Scientist: One arginine stands out on this target, a PRC-barrel domain containing protein from Bradyrhizobium erythrophlei. It sits in a loop, and the starting antibody meets it with a glutamate and a tyrosine from VH. Here are the sequences.

Target: MSASSNGDKRGMNILRELHAAEQDLVGRTVVLTDGTAGTIDDVFLDDEHGLRISIRGHEGRWPISTVKHIES
Starting VH and VL: VH: QVQLQESGPGLVKPSETLSLTCTVSGGSISGYNWSWIRQPPGKGLEWIGYIYSKGGANYNPSLKSRVTISVDTAKNQFSLNLNSVTAADTAVYYCAREEVYLRPGEGYAIVLDVWGQGTPVTVSS VL: DIVMTQSPLSLPVTPGEPASMSCRSSQSLSNEYVNSALDWYLQKPGQSPQLLIYLASNRASGVSDRFSGSGSGTNFTLKISRVEAEDVGVYYCMQFLERPLTFGPGTKVDIK

Computed backbone of the complex, before any changes:
Amino acid sequence: MSASSNGDKRGMNILRELHAAEQDLVGRTVVLTDGTAGTIDDVFLDDEHGLRISIRGHEGRWPISTVKHIES
Amino acid sequence: QVQLQESGPGLVKPSETLSLTCTVSGGSISGYNWSWIRQPPGKGLEWIGYIYSKGGANYNPSLKSRVTISVDTAKNQFSLNLNSVTAADTAVYYCAREEVYLRPGEGYAIVLDVWGQGTPVTVSS
Amino acid sequence: DIVMTQSPLSLPVTPGEPASMSCRSSQSLSNEYVNSALDWYLQKPGQSPQLLIYLASNRASGVSDRFSGSGSGTNFTLKISRVEAEDVGVYYCMQFLERPLTFGPGTKVDIK
Repeated sequence: MSASSNGDKRGMNILRELHAAEQDLVGRTVVLTDGTAGTIDDVFLDDEHGLRISIRGHEGRWPISTVKHIES
Repeated sequence: QVQLQESGPGLVKPSETLSLTCTVSGGSISGYNWSWIRQPPGKGLEWIGYIYSKGGANYNPSLKSRVTISVDTAKNQFSLNLNSVTAADTAVYYCAREEVYLRPGEGYAIVLDVWGQGTPVTVSS
Repeated sequence: DIVMTQSPLSLPVTPGEPASMSCRSSQSLSNEYVNSALDWYLQKPGQSPQLLIYLASNRASGVSDRFSGSGSGTNFTLKISRVEAEDVGVYYCMQFLERPLTFGPGTKVDIK
């Protein structure tokens, strides 16, 4: 058992990892299934518990399922 | 059109922090990746990292422990801090705009399409 | 990190004649979404680098059609059909398949 409750520690670790992933994704080039490509501008949480991204110069928020490629 | 200009001290003592600023004119800093690149005397180019105008950053692993890049959108500027410098950090430092070019059938290119003039930095006692 | 190498490191040229230089990568610069993740930059004496070629073979805006790029996978070539005095400088290849972006050591083109 950690120095705090297991639920609190796991929750903070997950939030920390999600924040780090969001910071890493913004600024990277993405290619969508429909061929749309560009720079990831922001990351959002969907009401249906999914991640969405926005792309610079494009209107809309794209679910993660429409992403084919993110530059590494 | 878009122009970039580096500024900062040309001489930094060993173990201190190198601090440079790039001022963007003729366009907005918003919506682009902004990179720092350095070139030691008589040598090639090394990409240091970028910052996206909304704050995401990515750094060369070789420098990650010592480098911070930041952006000030109100001043239309981004900056480089490199801690604990040694003689090996002597170089000309360039700022550059990163852009994505698209070619249907070939994919995308990540390019450094606008560069500052460069600012020489010497690390010496 | 993807290591980039270039040859020759020094390329003396005669004005009016063709020139050719190569760039190699430590791994293929191709994936399903990018055919050739390779750009070329020219740094003229006393100047900052400038984009010359992107995606191995596409000339940037304002670049003379005397310049042509080719290659795929791990092997790339830049050619100048007729060298002019203004072509003097150091030519760098750069890969963008993965971060960190990495440059080759440069080919220094100089008039004989």

Colleague: That arginine is the target's R56, and VH E99 forms a salt bridge with it. Nearby, VH K54 pairs with the target's acidic D41, and VL R99 pairs with its E71. Numbering simply runs along each chain, not by an antibody scheme. Every structure and every binding effect we discuss comes from computation; none has been measured.

Scientist: The start is our first template. Predict the outcome of VH Y32R with VL Y33L on complex formation with the target.

Colleague: Complex formation is predicted to be strongly disfavoured, so the template stays. In the template, VH Y32 in CDR-H1 packs against the target's R56, while VL Y33 in CDR-L1 packs on K68 and H69 and hydrogen-bonds to the backbone of K68. The model gives no reliable placement for either new side chain. Arginine probably suits R56 poorly because both are positive, but the two replacements can't be separated.

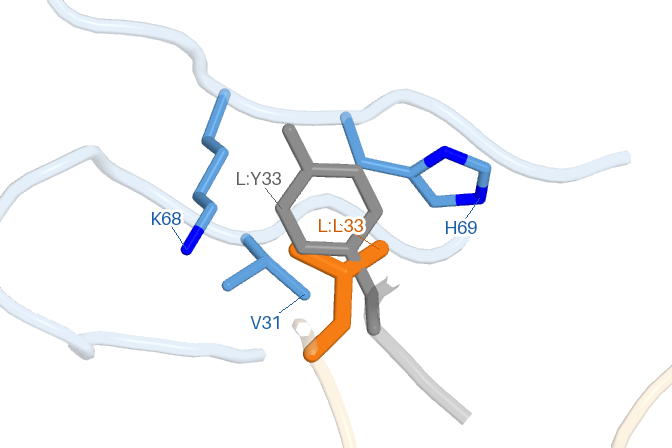
VL Y33L beside the target's V31, K68 and H69 (blue), with the old side chain in gray and the new one in orange. These views use one predicted model apiece and draw its polar contacts as dashes; the discussion ignores those that don't recur across predictions.

Scientist: Does VH Y108M cost us anything in binding to the target?

Colleague: Yes, a predicted loss, and the template is kept. Y108, in CDR-H3, lies against the target's T29, V31 and H69 and hydrogen-bonds to H69. The methionine's position isn't predicted with confidence. It has neither the ring nor the hydroxyl, which may be why it falls short.

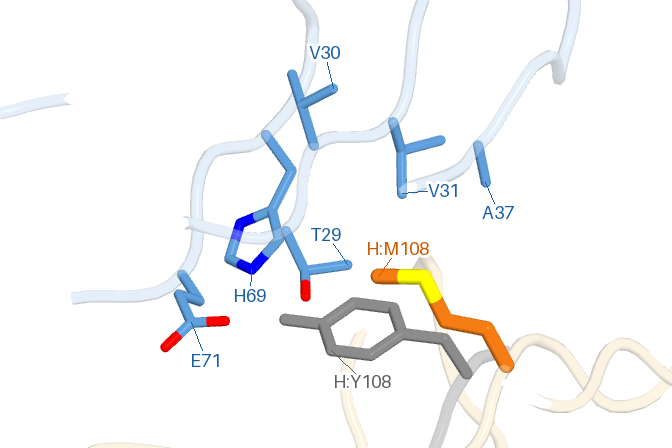
VH Y108M near the target's T29, V30, V31, A37, H69 and E71.

Scientist: Would VH G55E plus VH L102M make the binder better?

Colleague: Probably not; the pair is predicted to be worse, and the template holds. G55 in CDR-H2 only grazes the target's Q23, whereas L102 in CDR-H3 packs on A37. Neither new side chain has a dependable pose. A bulky, charged side chain may fit badly where glycine sat, though the methionine could equally be at fault.

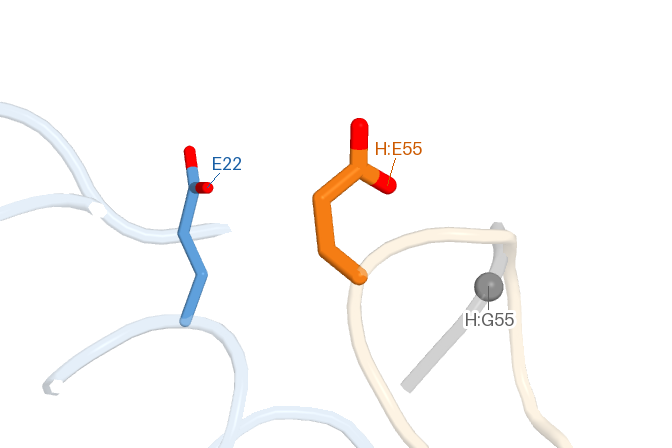
VH G55E near the target's E22.

Scientist: Choose one label for VH I110E: beneficial, detrimental, or neutral.

Colleague: Detrimental, by prediction, so no change of template. I110, in CDR-H3, makes only light contact with the target's T29 and E71. Where the glutamate settles is uncertain, but a negative charge close to E71 would plausibly be repelled.

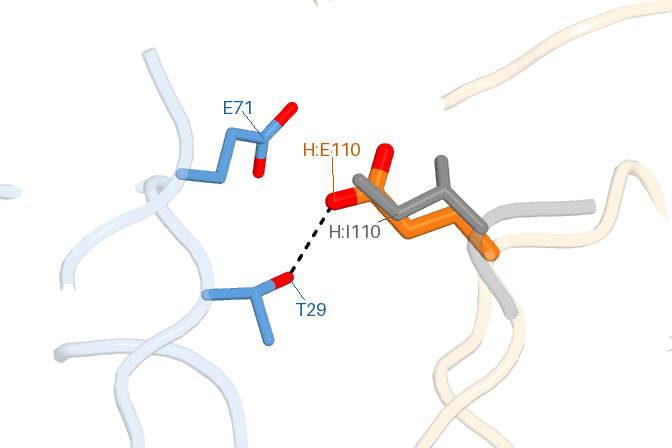
VH I110E near the target's T29 and E71.

Scientist: We are deciding which designs to keep, so should the VH L102N variant bind the target worse than the template?

Colleague: No, it is predicted to bind better, and it becomes the template. Leucine packs on the target's A37; asparagine packs on T36 and A37, and its side chain hydrogen-bonds to the backbone of A37. That added polar contact is a likely reason. Elsewhere, VH Y108 gives up H69 but reaches A37, and VH E98 no longer sits near the like-charged E71.

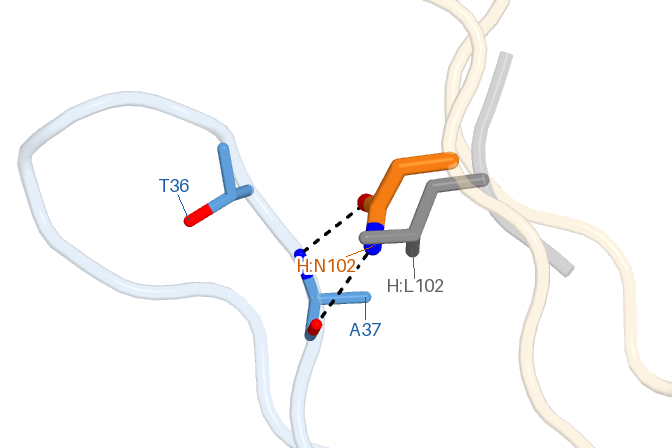
VH L102N against the target's T36 and A37.

Scientist: From that new template, predict the outcome of VH N33I on complex formation with the target.

Colleague: It is predicted to leave complex formation about unaffected, so the template remains. N33 in CDR-H1 packs on the target's G27 and hydrogen-bonds to its backbone. Isoleucine loses that bond but packs on both G27 and T39, and VH K54 loses a salt bridge with D42. The extra apolar contact may roughly offset the polar losses.

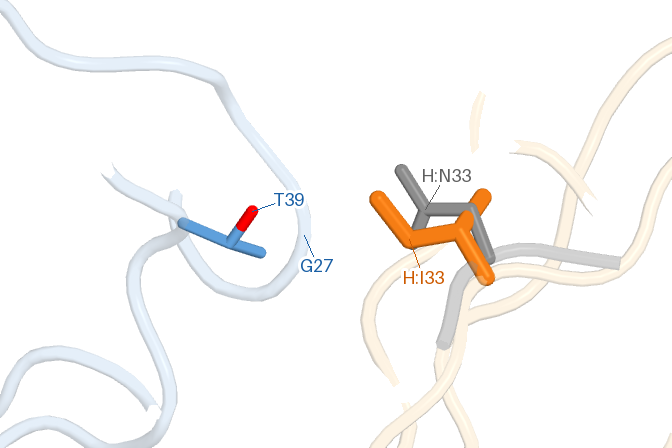
VH N33I near the target's G27 and T39.

Scientist: Does VH V100Y cost us anything in binding to the target?

Colleague: Yes, a large loss is predicted, and the template stands. V100, in CDR-H3, packs on the target's T29 and A37. The tyrosine can't be placed confidently; it may simply be too big for the space valine fills.

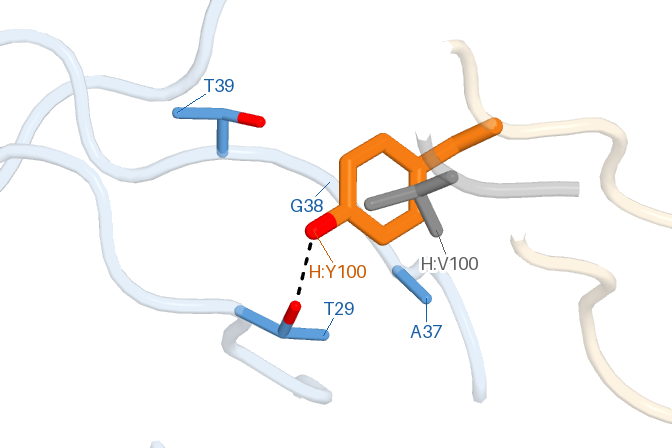
VH V100Y near the target's T29, A37, G38 and T39.

Scientist: Would VH G56I with VH N102S make the binder better?

Colleague: Probably not; it is predicted to be worse, and we keep the template. I56 in CDR-H2 does gain packing on the target's E22, Q23 and V26, where glycine only brushes Q23 and V26. S102, however, loses asparagine's hydrogen bond to the backbone of A37 and keeps just a light touch there. VL Y33 also drops its packing on V31. The shorter serine may explain the decline, but this pair doesn't prove it.

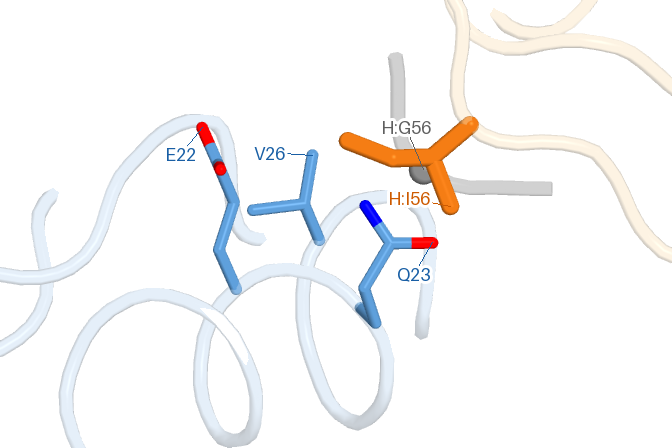
VH G56I near the target's E22, Q23 and V26.

Scientist: Choose one label for VH I110V: beneficial, detrimental, or neutral.

Colleague: Neutral, as predicted, with the template unchanged. Isoleucine lightly touches the target's T29 and E71; valine lightly touches T29 alone. Both are apolar and similar in size, so a small effect is unsurprising.

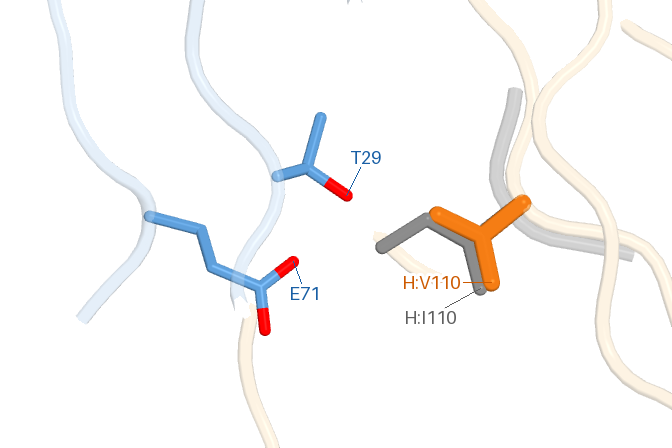
VH I110V near the target's T29 and E71.

Scientist: For the keep-or-drop decision, should the VH V100I variant bind the target worse than the template?

Colleague: No, about the same is predicted, and the template carries on. Valine packs on the target's T29 and A37, and isoleucine extends that to G38 and T39. The wider contact brings no predicted gain, perhaps because valine already fills the spot well enough.

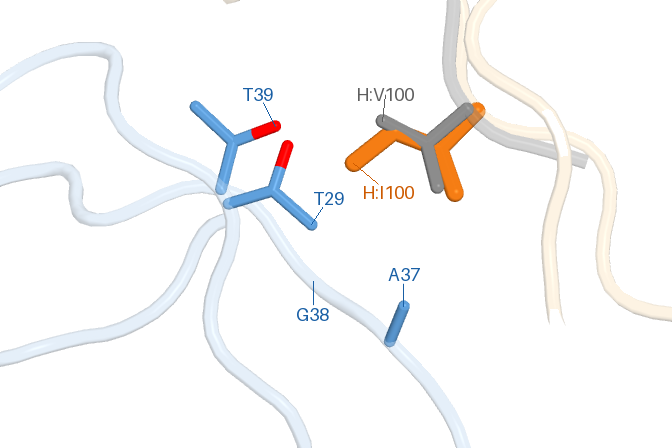
VH V100I near the target's T29, A37, G38 and T39.

Scientist: Predict the outcome of VH E99D plus VH N102S on complex formation with the target.

Colleague: Complex formation is predicted to be disfavoured, so the template is retained. E99 has its salt bridge with the target's R56; D99 keeps only a faint contact. S102 again gives up the hydrogen bond to the backbone of A37. VH V100 gains packing on G38, but VH Y52 loses T39 and VH K54 loses its salt bridge with D41. Aspartate's shorter side chain may not reach R56 properly, although the blame can't be divided.

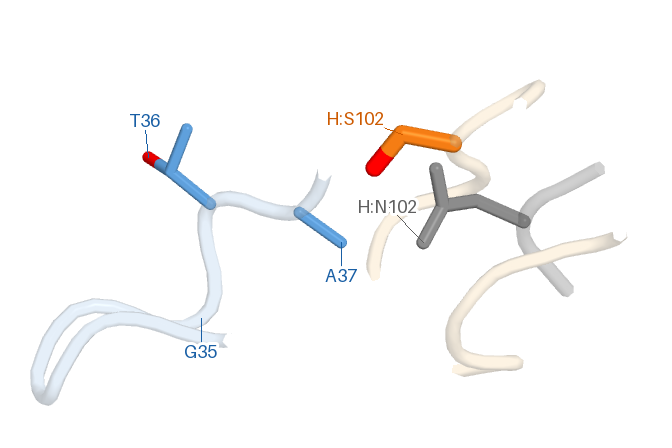
VH N102S near the target's G35, T36 and A37.

Scientist: Does VH Y52S with VH S53Y cost us anything in binding to the target?

Colleague: No, a gain is predicted, and this variant is the new template. In CDR-H2, Y52 packs on the target's V26, G27, T39 and D41 and hydrogen-bonds to D41, while S53 has no steady contact. Afterwards, S52 packs on V26 and hydrogen-bonds to its backbone, and Y53 packs on V26 and D41 and hydrogen-bonds to the backbone of D41. VH K54 trades its D41 salt bridge for one with E22, and its backbone hydrogen-bonds to Q23. The VH G31 backbone bond to R56 and V100's packing on T29 are lost. The new contacts around V26 and E22 may outweigh those losses, but the two replacements act together here.

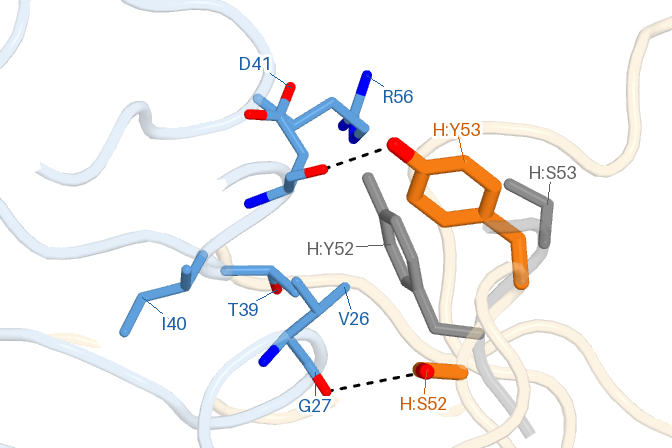
VH Y52S and S53Y near the target's V26, G27, T39, I40, D41 and R56.

Scientist: On this template, would VH G55T make the binder better?

Colleague: Probably not; it is predicted to be far worse, and the template is kept. Glycine barely meets the target's Q23, whereas threonine packs on E22 and hydrogen-bonds to Q23. VH V100 also regains T29. Against that, VH Y53 loses its packing on V26, and K54 loses its backbone bond to Q23. These contacts don't account for so large a drop.

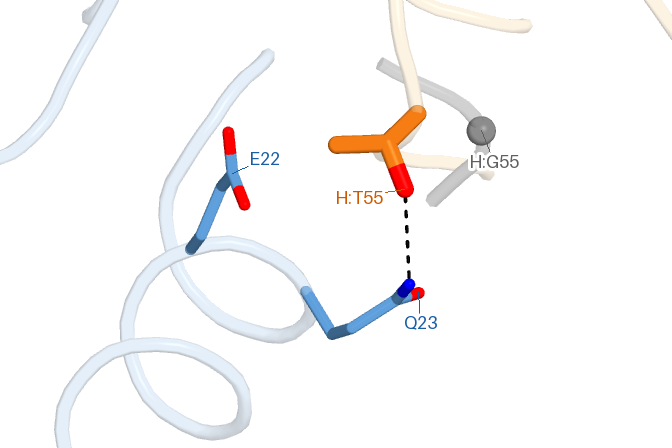
VH G55T near the target's E22 and Q23.

Scientist: Choose one label for VH Y32D: beneficial, detrimental, or neutral.

Colleague: Detrimental, on the prediction, and the template stays put. Tyrosine packs on the target's R56 and hydrogen-bonds to it. Aspartate still packs there and forms a salt bridge, and VH V100 gains T29, so the contacts alone look favourable and don't explain the result. Losing the aromatic ring may matter more than gaining the charge.

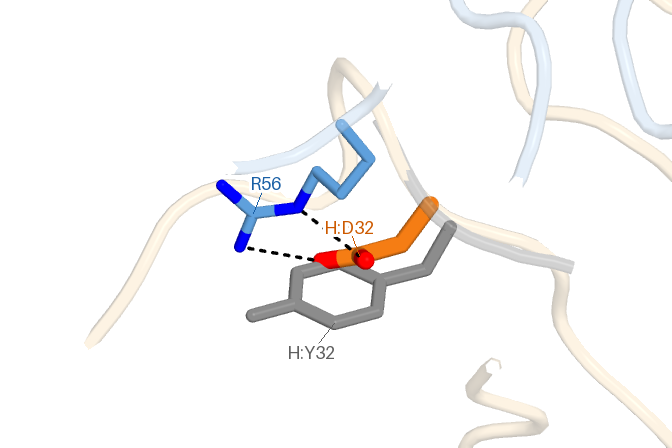
VH Y32D beside the target's R56.

Scientist: Still sorting designs to keep: should the variant with VH Y50W, K54D and I110N bind the target worse than the template?

Colleague: Yes, far worse by prediction, so it is not carried forward. Y50 packs on the target's G27, and I110 has only light contact with T29 and E71. K54 packs on E22 and V26, forms salt bridges with E22 and D42, and hydrogen-bonds to Q23 through its backbone. None of the new side chains has a trustworthy pose. Reversing the lysine's charge among acidic residues is a plausible cause, but nothing here isolates it.

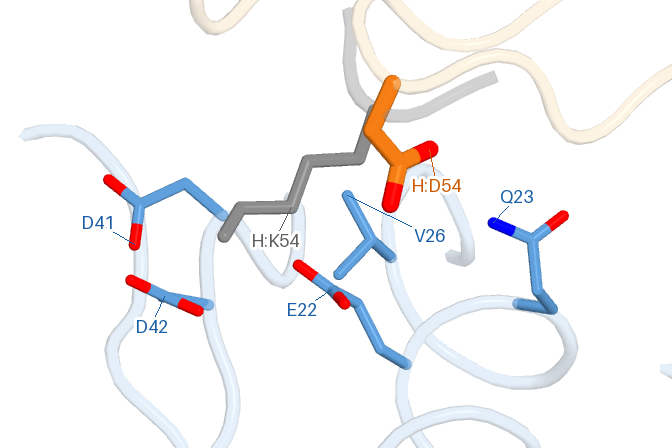
VH K54D near the target's E22, Q23, V26, D41 and D42.

Scientist: Predict the outcome of VH N33P, Y50W and Y101L together on complex formation with the target.

Colleague: Complex formation is predicted to be favoured, and this variant becomes the template. N33's hydrogen bond to the backbone of the target's G27 goes, but P33 packs on G27 and T39. W50 packs on G27 and R28, where tyrosine reached only G27. Residue 101 has no steady target contact before or after. VH G31 regains its backbone bond to R56 and V100 its packing on T29, while Y53 loses packing on D41. Tryptophan's larger surface may help, but the three replacements share the credit.

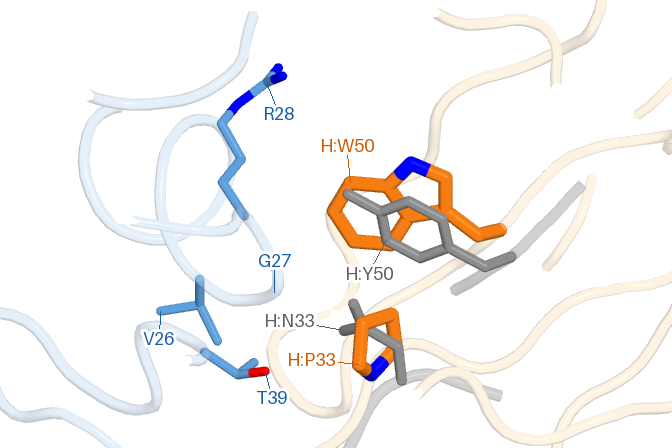
VH Y50W and N33P near the target's V26, G27, R28 and T39.

Scientist: Does VH G55H cost us anything in binding to the target?

Colleague: Yes, a large loss is predicted, and the template is unchanged. Glycine only skims the target's Q23, and histidine gets no confident placement. A bulky ring may not be tolerated at this spot.

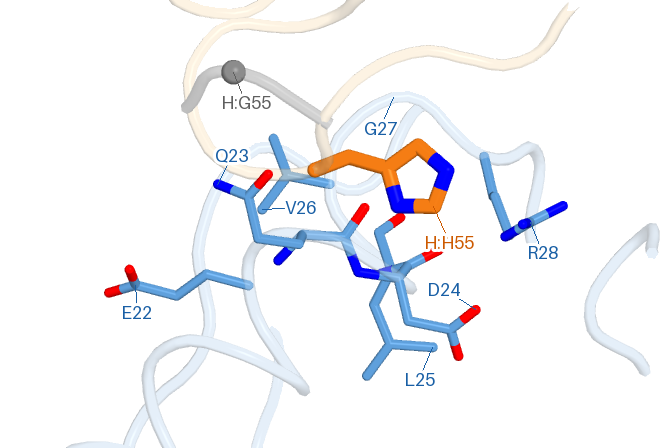
VH G55H, laid onto the earlier design's pose, near the target's E22, Q23, D24, L25, V26, G27 and R28.

Scientist: So which design comes out best overall?

Colleague: The one with VH N33P, Y50W, Y52S, S53Y, Y101L and L102N. It is predicted to bind far better than the start, though its modelled interface earns only moderate confidence.

Final VH and VL: VH: QVQLQESGPGLVKPSETLSLTCTVSGGSISGYPWSWIRQPPGKGLEWIGWISYKGGANYNPSLKSRVTISVDTAKNQFSLNLNSVTAADTAVYYCAREEVLNRPGEGYAIVLDVWGQGTPVTVSS VL: DIVMTQSPLSLPVTPGEPASMSCRSSQSLSNEYVNSALDWYLQKPGQSPQLLIYLASNRASGVSDRFSGSGSGTNFTLKISRVEAEDVGVYYCMQFLERPLTFGPGTKVDIK

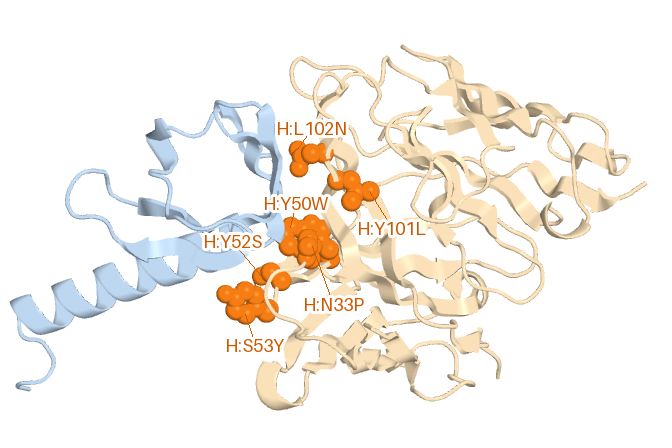
The whole final complex, with the target in pale blue, the binder in pale orange, and the side chains that differ from the start as orange spheres.

Scientist: What does this target want from a binder?

Colleague: The predictions favor matching its charges. Near the target's R56, they support tyrosine at VH 32: aspartate alone looks worse, and arginine fares badly alongside a VL change. Glutamate at VH 99 supplies the salt bridge, with aspartate tested only in company. Lysine at VH 54 suits the acidic E22 and D42, and VL R99 pairs with E71, though no variant tests that one.

Along T29 to A37, the predictions favor a mid-sized apolar side chain at VH 100, where valine and isoleucine look equal and tyrosine far worse. They favor tyrosine over methionine at VH 108, and asparagine over leucine at VH 102. Serine at 102 appears only in weaker pairs. VH 110 accepts isoleucine or valine, but glutamate is best avoided.

Around V26 and G27, serine at VH 52 with tyrosine at 53 looks good as a pair. Proline at 33 and tryptophan at 50 look good in a shared variant, so their separate worth is unknown. Above all, leave VH 55 as glycine: threonine and histidine each bring a large predicted loss, even though threonine adds contacts. More contact, then, doesn't always mean better predicted binding.